Substitutions in a nanobody against a Vibrionaceae 2-oxoadipate dioxygenase/decarboxylase

The nanobody covered a mixed surface on 2-oxoadipate dioxygenase/decarboxylase: a polar helix near the N-terminus, a largely looped stretch bearing prolines and aromatic rings, and part of a strand. All structures and binding outcomes described here were computed, and none was measured.

Target sequence: MSNVEDLFEHLWQDYTERLCPSAIKVQKLLSQKSDKLMNDHIALRTFSGAKLGLNQLAKHFQALGYEQAGEYHFEVKKLYAHHYQHPDPNYPKVFISELCLPKCSDELNQIVESLVHDLPQQYTDNQAFLYQGRPWRITKEQYQTLAQESEYAAWVAAHGFGANHFTVSVNHLAGFMDVKQVNDFLVWHNFEMNQSGGDVKGSEEVGLQQSSTLADKVPVEFSDGELFIPGGFYEFAKRFAVEDSGELYQGFVTASADKIFESTNM

Starting nanobody: ELQLVESGGGLVQAGGSLTVSCAASGFTFSTYDMHWSRQAPGKERELVATILANGLIFYADTVKGRFTISRDNAKNTLYLQMNSLKPEDTAMYYCARLFGIYSSRGYWGQGTQVTVSG

In silico complex, binder last:
Amino acid sequence: MSNVEDLFEHLWQDYTERLCPSAIKVQKLLSQKSDKLMNDHIALRTFSGAKLGLNQLAKHFQALGYEQAGEYHFEVKKLYAHHYQHPDPNYPKVFISELCLPKCSDELNQIVESLVHDLPQQYTDNQAFLYQGRPWRITKEQYQTLAQESEYAAWVAAHGFGANHFTVSVNHLAGFMDVKQVNDFLVWHNFEMNQSGGDVKGSEEVGLQQSSTLADKVPVEFSDGELFIPGGFYEFAKRFAVEDSGELYQGFVTASADKIFESTNM
Amino acid sequence: ELQLVESGGGLVQAGGSLTVSCAASGFTFSTYDMHWSRQAPGKERELVATILANGLIFYADTVKGRFTISRDNAKNTLYLQMNSLKPEDTAMYYCARLFGIYSSRGYWGQGTQVTVSG
Repeated sequence: MSNVEDLFEHLWQDYTERLCPSAIKVQKLLSQKSDKLMNDHIALRTFSGAKLGLNQLAKHFQALGYEQAGEYHFEVKKLYAHHYQHPDPNYPKVFISELCLPKCSDELNQIVESLVHDLPQQYTDNQAFLYQGRPWRITKEQYQTLAQESEYAAWVAAHGFGANHFTVSVNHLAGFMDVKQVNDFLVWHNFEMNQSGGDVKGSEEVGLQQSSTLADKVPVEFSDGELFIPGGFYEFAKRFAVEDSGELYQGFVTASADKIFESTNM
Repeated sequence: ELQLVESGGGLVQAGGSLTVSCAASGFTFSTYDMHWSRQAPGKERELVATILANGLIFYADTVKGRFTISRDNAKNTLYLQMNSLKPEDTAMYYCARLFGIYSSRGYWGQGTQVTVSG
């Protein structure tokens, strides 16, 4: 077991146990049609700043041989992101985004500061934090206030650290020609798909098509009680060649990603 | 199969000391944050101490200065050294791997009883 494979196994275990239990059921169904499921990417989320910023997550992937391969700005959602690729093409891409706190309201910033204030600076020094969940206390009112301004902020505040989603590579999924066929199969088996912005995001022209399940509703313990709120979702991606070289597009499309971020809102 | 097995509980006089331990198996112990919680009869479960995978430690105010959490990653064992015990420390003590520091969801041992007599 390589150190890369070990990290992704821990992330998958946390993701399926805590954030997206339905992903196990979907994986079993897809395995009826394909002997192997390959991951296109995973997505991680955080808050900007010196303590928890994007680079504090990325350093652990870079230590395992990942290299930054793209940079993204989401002006409406106030997100900044990178994607990372490993030289071994069998390892998933890693998409890491952060909420740009300086662009958010004073109220949101006061809440986030209160959540993370007591967290030691060294919290992110070991890669294990990436799959250890939420390290701060939060109330239902704080969650709801964050959600009024930013679904992304509310999600990170309630769930802490863990993969928001894993993405199956449809290019390597036997028995399926495109994301629409995957969607039809899952709907036939009574899974709900994300309809925000349409059931398929992107296009062959832009080099990437994506779809996803609707985010699971999962129990989260707040200081003042439990709520069932949106967790993670399971995504499907097909990549296309956009140039005469025949090489598949390896990046991300900001319009598609904006819609995927919306799919975690209840 | 994931297992957490506590041991070392018992009856101790007020002012005394006791060490409880937790044997872990079925997962990579060294990469996970580990926790001790306790539950007195008729009370809610209370987080007592946390040791992160990177070695950072947190204590509840009620035990700070008296209890010491530690781990031995080579033996997959979590420890809680309890000194200056008070009758109020009487509880079932649980070892846990939680879905977050302040979560009650996760993997729990069956507990070990600590009884402090006045």

Residues were numbered sequentially along each chain, without an antibody numbering scheme. Each variant was made from the best design so far, initially the starting nanobody.

Scoring of Y102F in CDR3 placed it far below the starting design in predicted binding. Tyr102 had rested against the target's Pro135, Trp136 and Arg137, and with phenylalanine the nanobody could not be placed reliably. The lost hydroxyl may have suited this partly polar loop, although no hydrogen bond from it was seen.

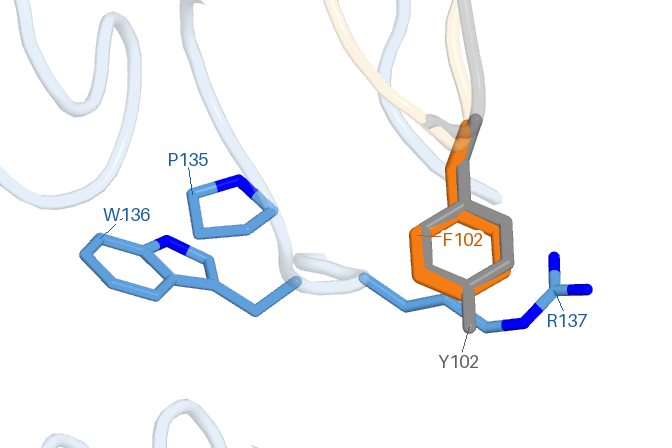
Y102F beside the target's Pro135, Trp136 and Arg137, with the old side chain gray, the new one orange and target residues blue. Only one of the repeated predictions is pictured each time, with dashes for its possible hydrogen bonds; the discussion ignores those that don't recur across predictions.

Given L56I in CDR2 and R105M in CDR3, the next variant was expected to fall far short of the starting design. Leu56 had lain against the target's Pro120, while Arg105 had contacted the target's Pro219 and hydrogen-bonded to its backbone. No dependable complex emerged. A methionine side chain cannot donate that bond, but the branching change at position 56 could also have contributed.

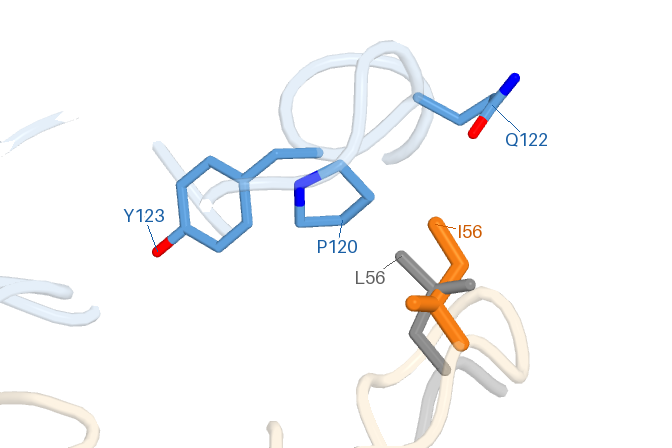
L56I near the target's Pro120, Gln122 and Tyr123.

The T28F substitution in CDR1 was predicted to compromise affinity severely. Thr28 had only grazed the target's His10, and the variant had no well-defined binding mode. A large ring might have crowded the interface edge, but so slight a contact did not explain the loss.

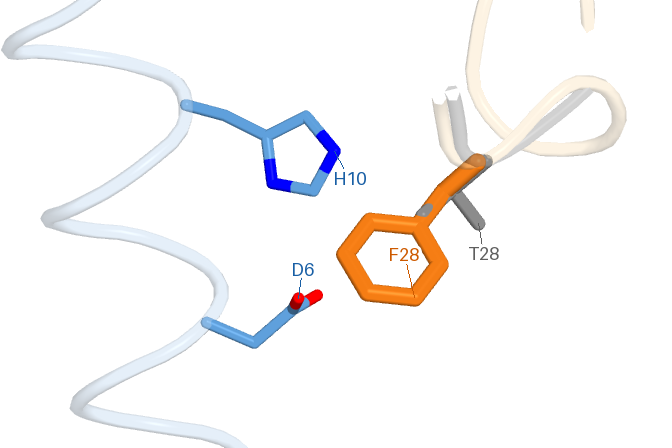
T28F near the target's Asp6 and His10.

Scoring of Y32W in CDR1 put it above the starting design in predicted binding. Tyr32 had packed against the target's His10 and Tyr131. Tryptophan kept both and also reached Gln13 and Asp14 on the target helix, suggesting that its broader ring covered this surface more fully. Y32W was carried forward.

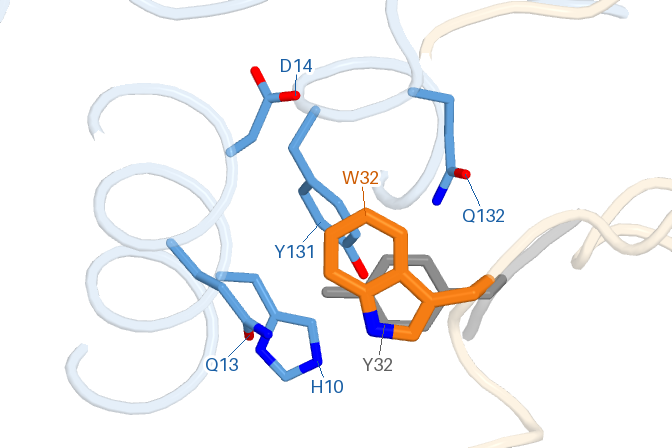
Y32W among the target's His10, Gln13, Asp14, Tyr131 and Gln132.

With I101M in CDR3, the variant was expected to surpass the best design so far. Both residues made a backbone-to-backbone hydrogen bond with the target's Arg134 and leaned on its Pro135, so the contacts left the gain unexplained. Flexible, unbranched methionine may have settled more easily against the proline. I101M was kept alongside Y32W.

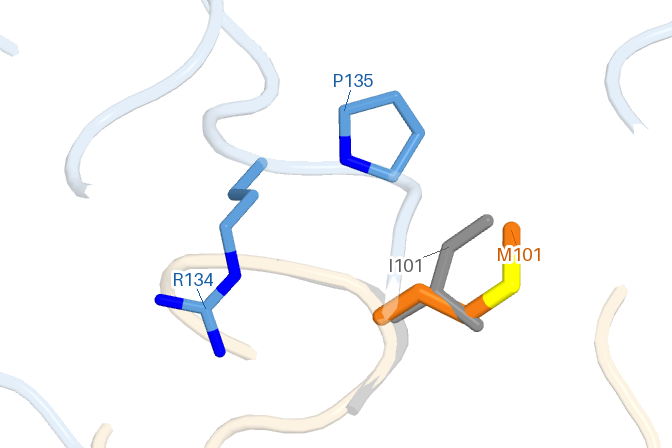
I101M beside the target's Arg134 and Pro135.

The L56T substitution sharply reduced modelled affinity. In the best design so far, Leu56 packed against the target's Gln122, whereas threonine only brushed its Pro120. The shorter, more polar side chain probably gave up useful packing, and leucine was retained.

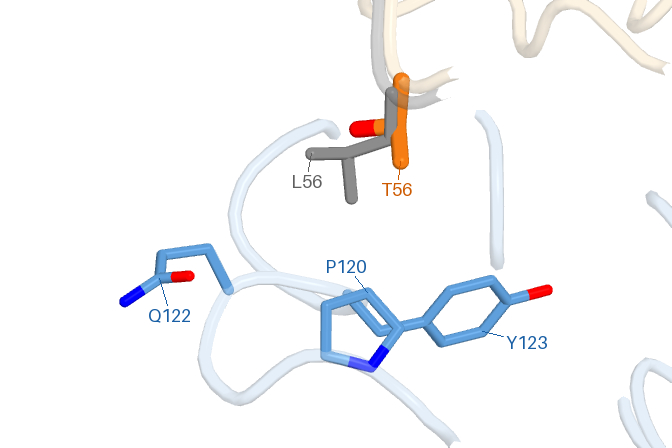
L56T near the target's Pro120, Gln122 and Tyr123.

Scoring placed W32I far below the best design so far in predicted binding. Trp32 had spanned the target's His10, Gln13 and Tyr131, and with isoleucine the placement of the nanobody became uncertain. Taken with the tyrosine result, this suggested that the site needed a broad aromatic face, which a compact hydrophobic group could not supply.

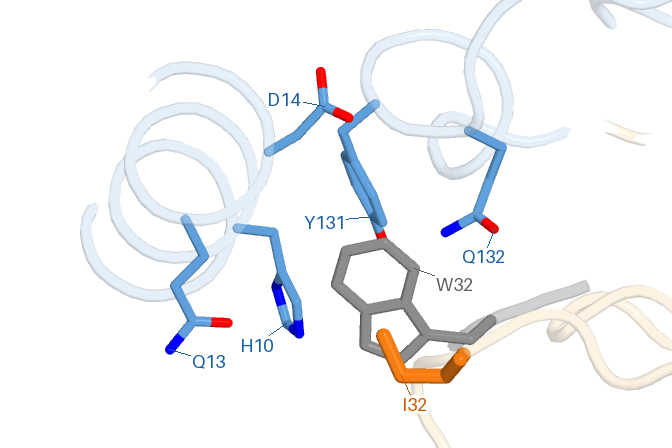
W32I among the target's His10, Gln13, Asp14, Tyr131 and Gln132.

Given N54L in CDR2, the variant was expected to bind far less well than the best design so far. Asn54 had rested on the target's Asn126, and leucine touched its Tyr123 as well. Elsewhere, the binder's Trp32 traded the target's Gln13 for Gln132, and the binder's Leu56 gained the target's Pro120. The added packing did not help, perhaps because a nonpolar side chain was a poor neighbor for the Asn126 amide.

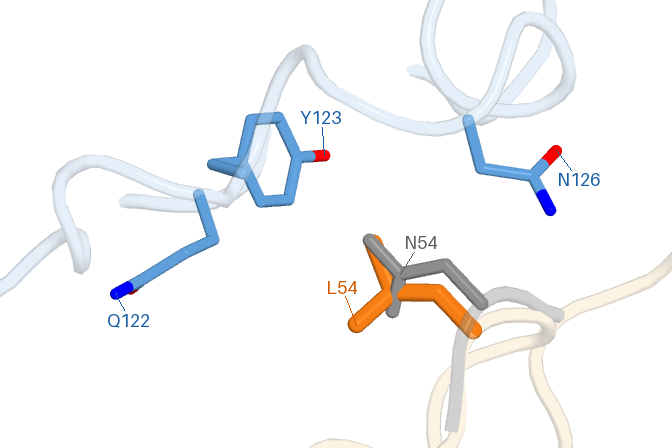
N54L near the target's Gln122, Tyr123 and Asn126.

Together, G100H and R105Y in CDR3 greatly compromised predicted affinity. Gly100 had lightly touched the target's Gln132 and Arg134, and Arg105 had bonded to the backbone of its Pro219. The variant gave no trustworthy arrangement on the target. Histidine may have lacked room and tyrosine may have missed the bond, but their effects could not be separated.

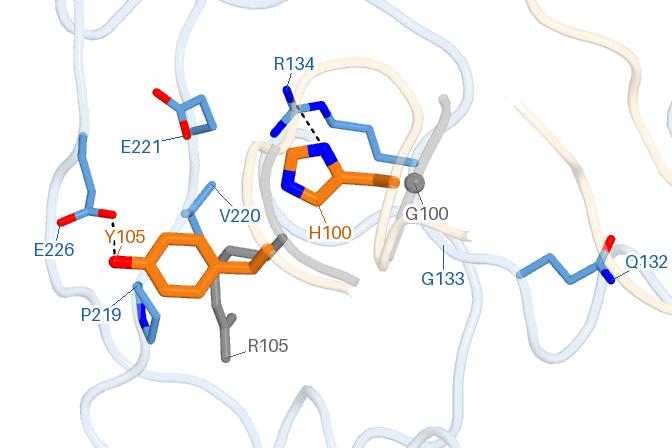
G100H and R105Y with target residues including Gln132, Arg134, Pro219 and Glu221.

Scoring of R97Q with R105L, both in CDR3, left the pair far below the best design so far in predicted binding. Arg97 had formed a salt bridge with the target's Glu17, which neutral glutamine cannot reproduce, and leucine cannot replace the hydrogen bond from Arg105 to the target's Pro219. With no reliable complex to inspect, either loss remained a plausible cause.

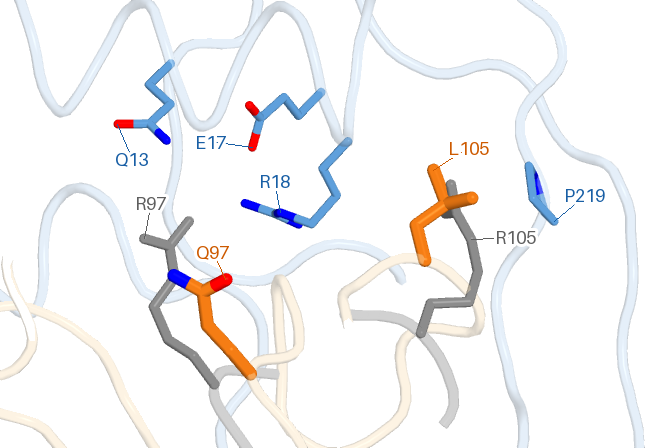
R97Q and R105L with the target's Gln13, Glu17, Arg18 and Pro219.

Carrying Y102T and R105E, the next variant was expected to fall far short of the best design so far. Threonine removed the ring that had lain along the target's Pro135, Trp136 and Arg137. Glutamate put a negative charge where arginine had donated a bond to the target's Pro219 backbone. The binding geometry was unresolved, and neither substitution could be singled out.

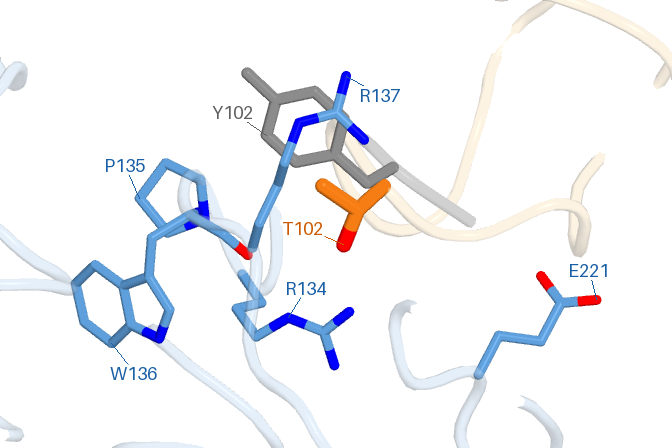
Y102T, with the variant overlaid on the earlier design's pose, near the target's Arg134, Pro135, Trp136, Arg137 and Glu221.

The combination of N54D in CDR2 and S103T in CDR3 boosted predicted affinity. Asp54 stayed against the target's Asn126, as asparagine had. Ser103 had scarcely reached the target's Glu221, whereas Thr103 hydrogen-bonded to it, and the binder's Tyr102 gained a backbone hydrogen bond with the target's Arg134. Branched threonine may have steadied CDR3 while aspartate kept position 54 polar, but neither was tested alone. Both were carried forward.

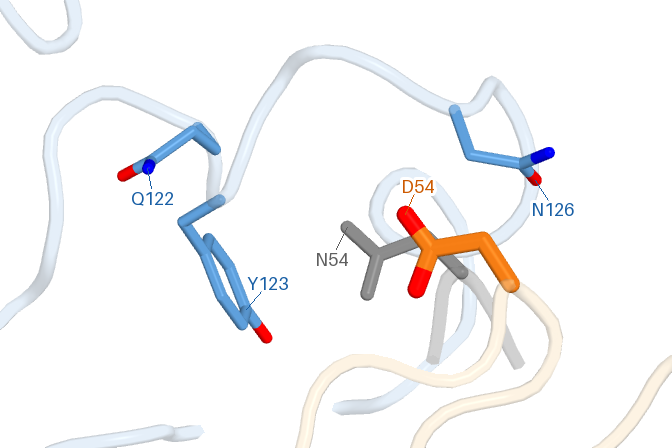
N54D near the target's Gln122, Tyr123 and Asn126.

Scoring of F58N in CDR2 placed it below the best design so far in predicted binding. Phe58 had packed against the target's Pro120, while asparagine held no consistent contact. Aromatic rings stack well on proline, and losing that pairing probably outweighed a new contact between the binder's Thr28 and the target's His10.

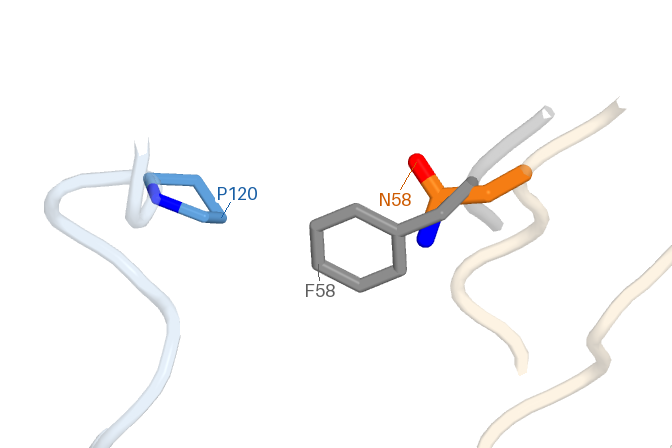
F58N near the target's Pro120.

Given D54V and Y102F, the variant was expected to bind far more weakly than the best design so far. Val54 still met the target's Asn126, and Phe102 kept both the backbone bond to its Arg134 and the packing from Pro135 to Arg137. The binder's Leu56 gained the target's Pro120, while the binder's Thr31 lost a backbone hydrogen bond with the target's Tyr131. These small shifts hardly explained so large a drop. Both substitutions removed polar groups, echoing N54L and the earlier Y102F, so either could have contributed.

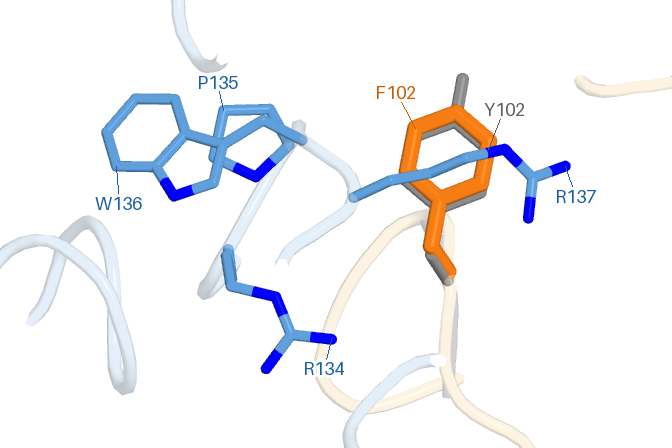
Y102F beside the target's Arg134, Pro135, Trp136 and Arg137.

The best design overall carried Y32W, N54D, I101M and S103T. It was predicted to bind far better than the starting nanobody, and its interface was modelled with confidence.

Final nanobody: ELQLVESGGGLVQAGGSLTVSCAASGFTFSTWDMHWSRQAPGKERELVATILADGLIFYADTVKGRFTISRDNAKNTLYLQMNSLKPEDTAMYYCARLFGMYTSRGYWGQGTQVTVSG

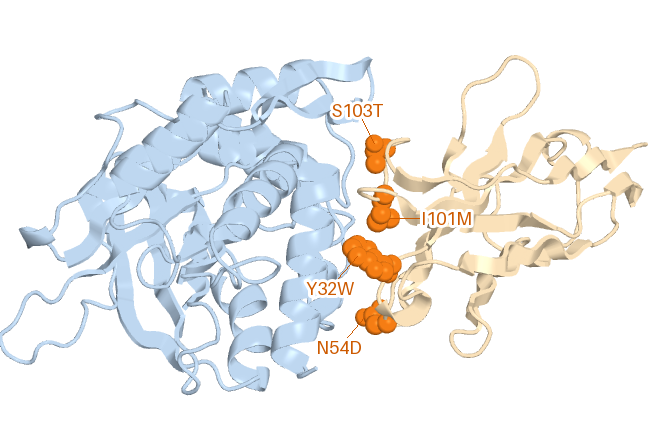
The whole final complex, with the target pale blue, the binder pale orange and the side chains that differ from the start as orange spheres.

For this target, the predictions favor a broad aromatic at binder position 32, with tryptophan the best of those tried, spanning the target's His10, Gln13 and Tyr131. Beside it, the binder's Thr31 and Asp33 supply hydrogen bonds. In CDR2 they favor leucine at 56, phenylalanine at 58 against the target's Pro120, and a polar residue at 54.

In CDR3 they favor methionine at 101 and tyrosine at 102 along the target's Pro135 loop, and threonine at 103 facing its Glu221, a choice supported only together with Asp54. They also favor keeping Arg97 for the target's Glu17 and Arg105 for its Pro219 backbone, although both were replaced only in paired substitutions. The binder's Phe99, Ser104 and Tyr107 also contact the target but were never varied. The changes to avoid, on these predictions, are added bulk at 28 and possibly 100, aliphatic residues at 32 or 54, small polar residues at 56 or 58, and loss of the Tyr102 hydroxyl.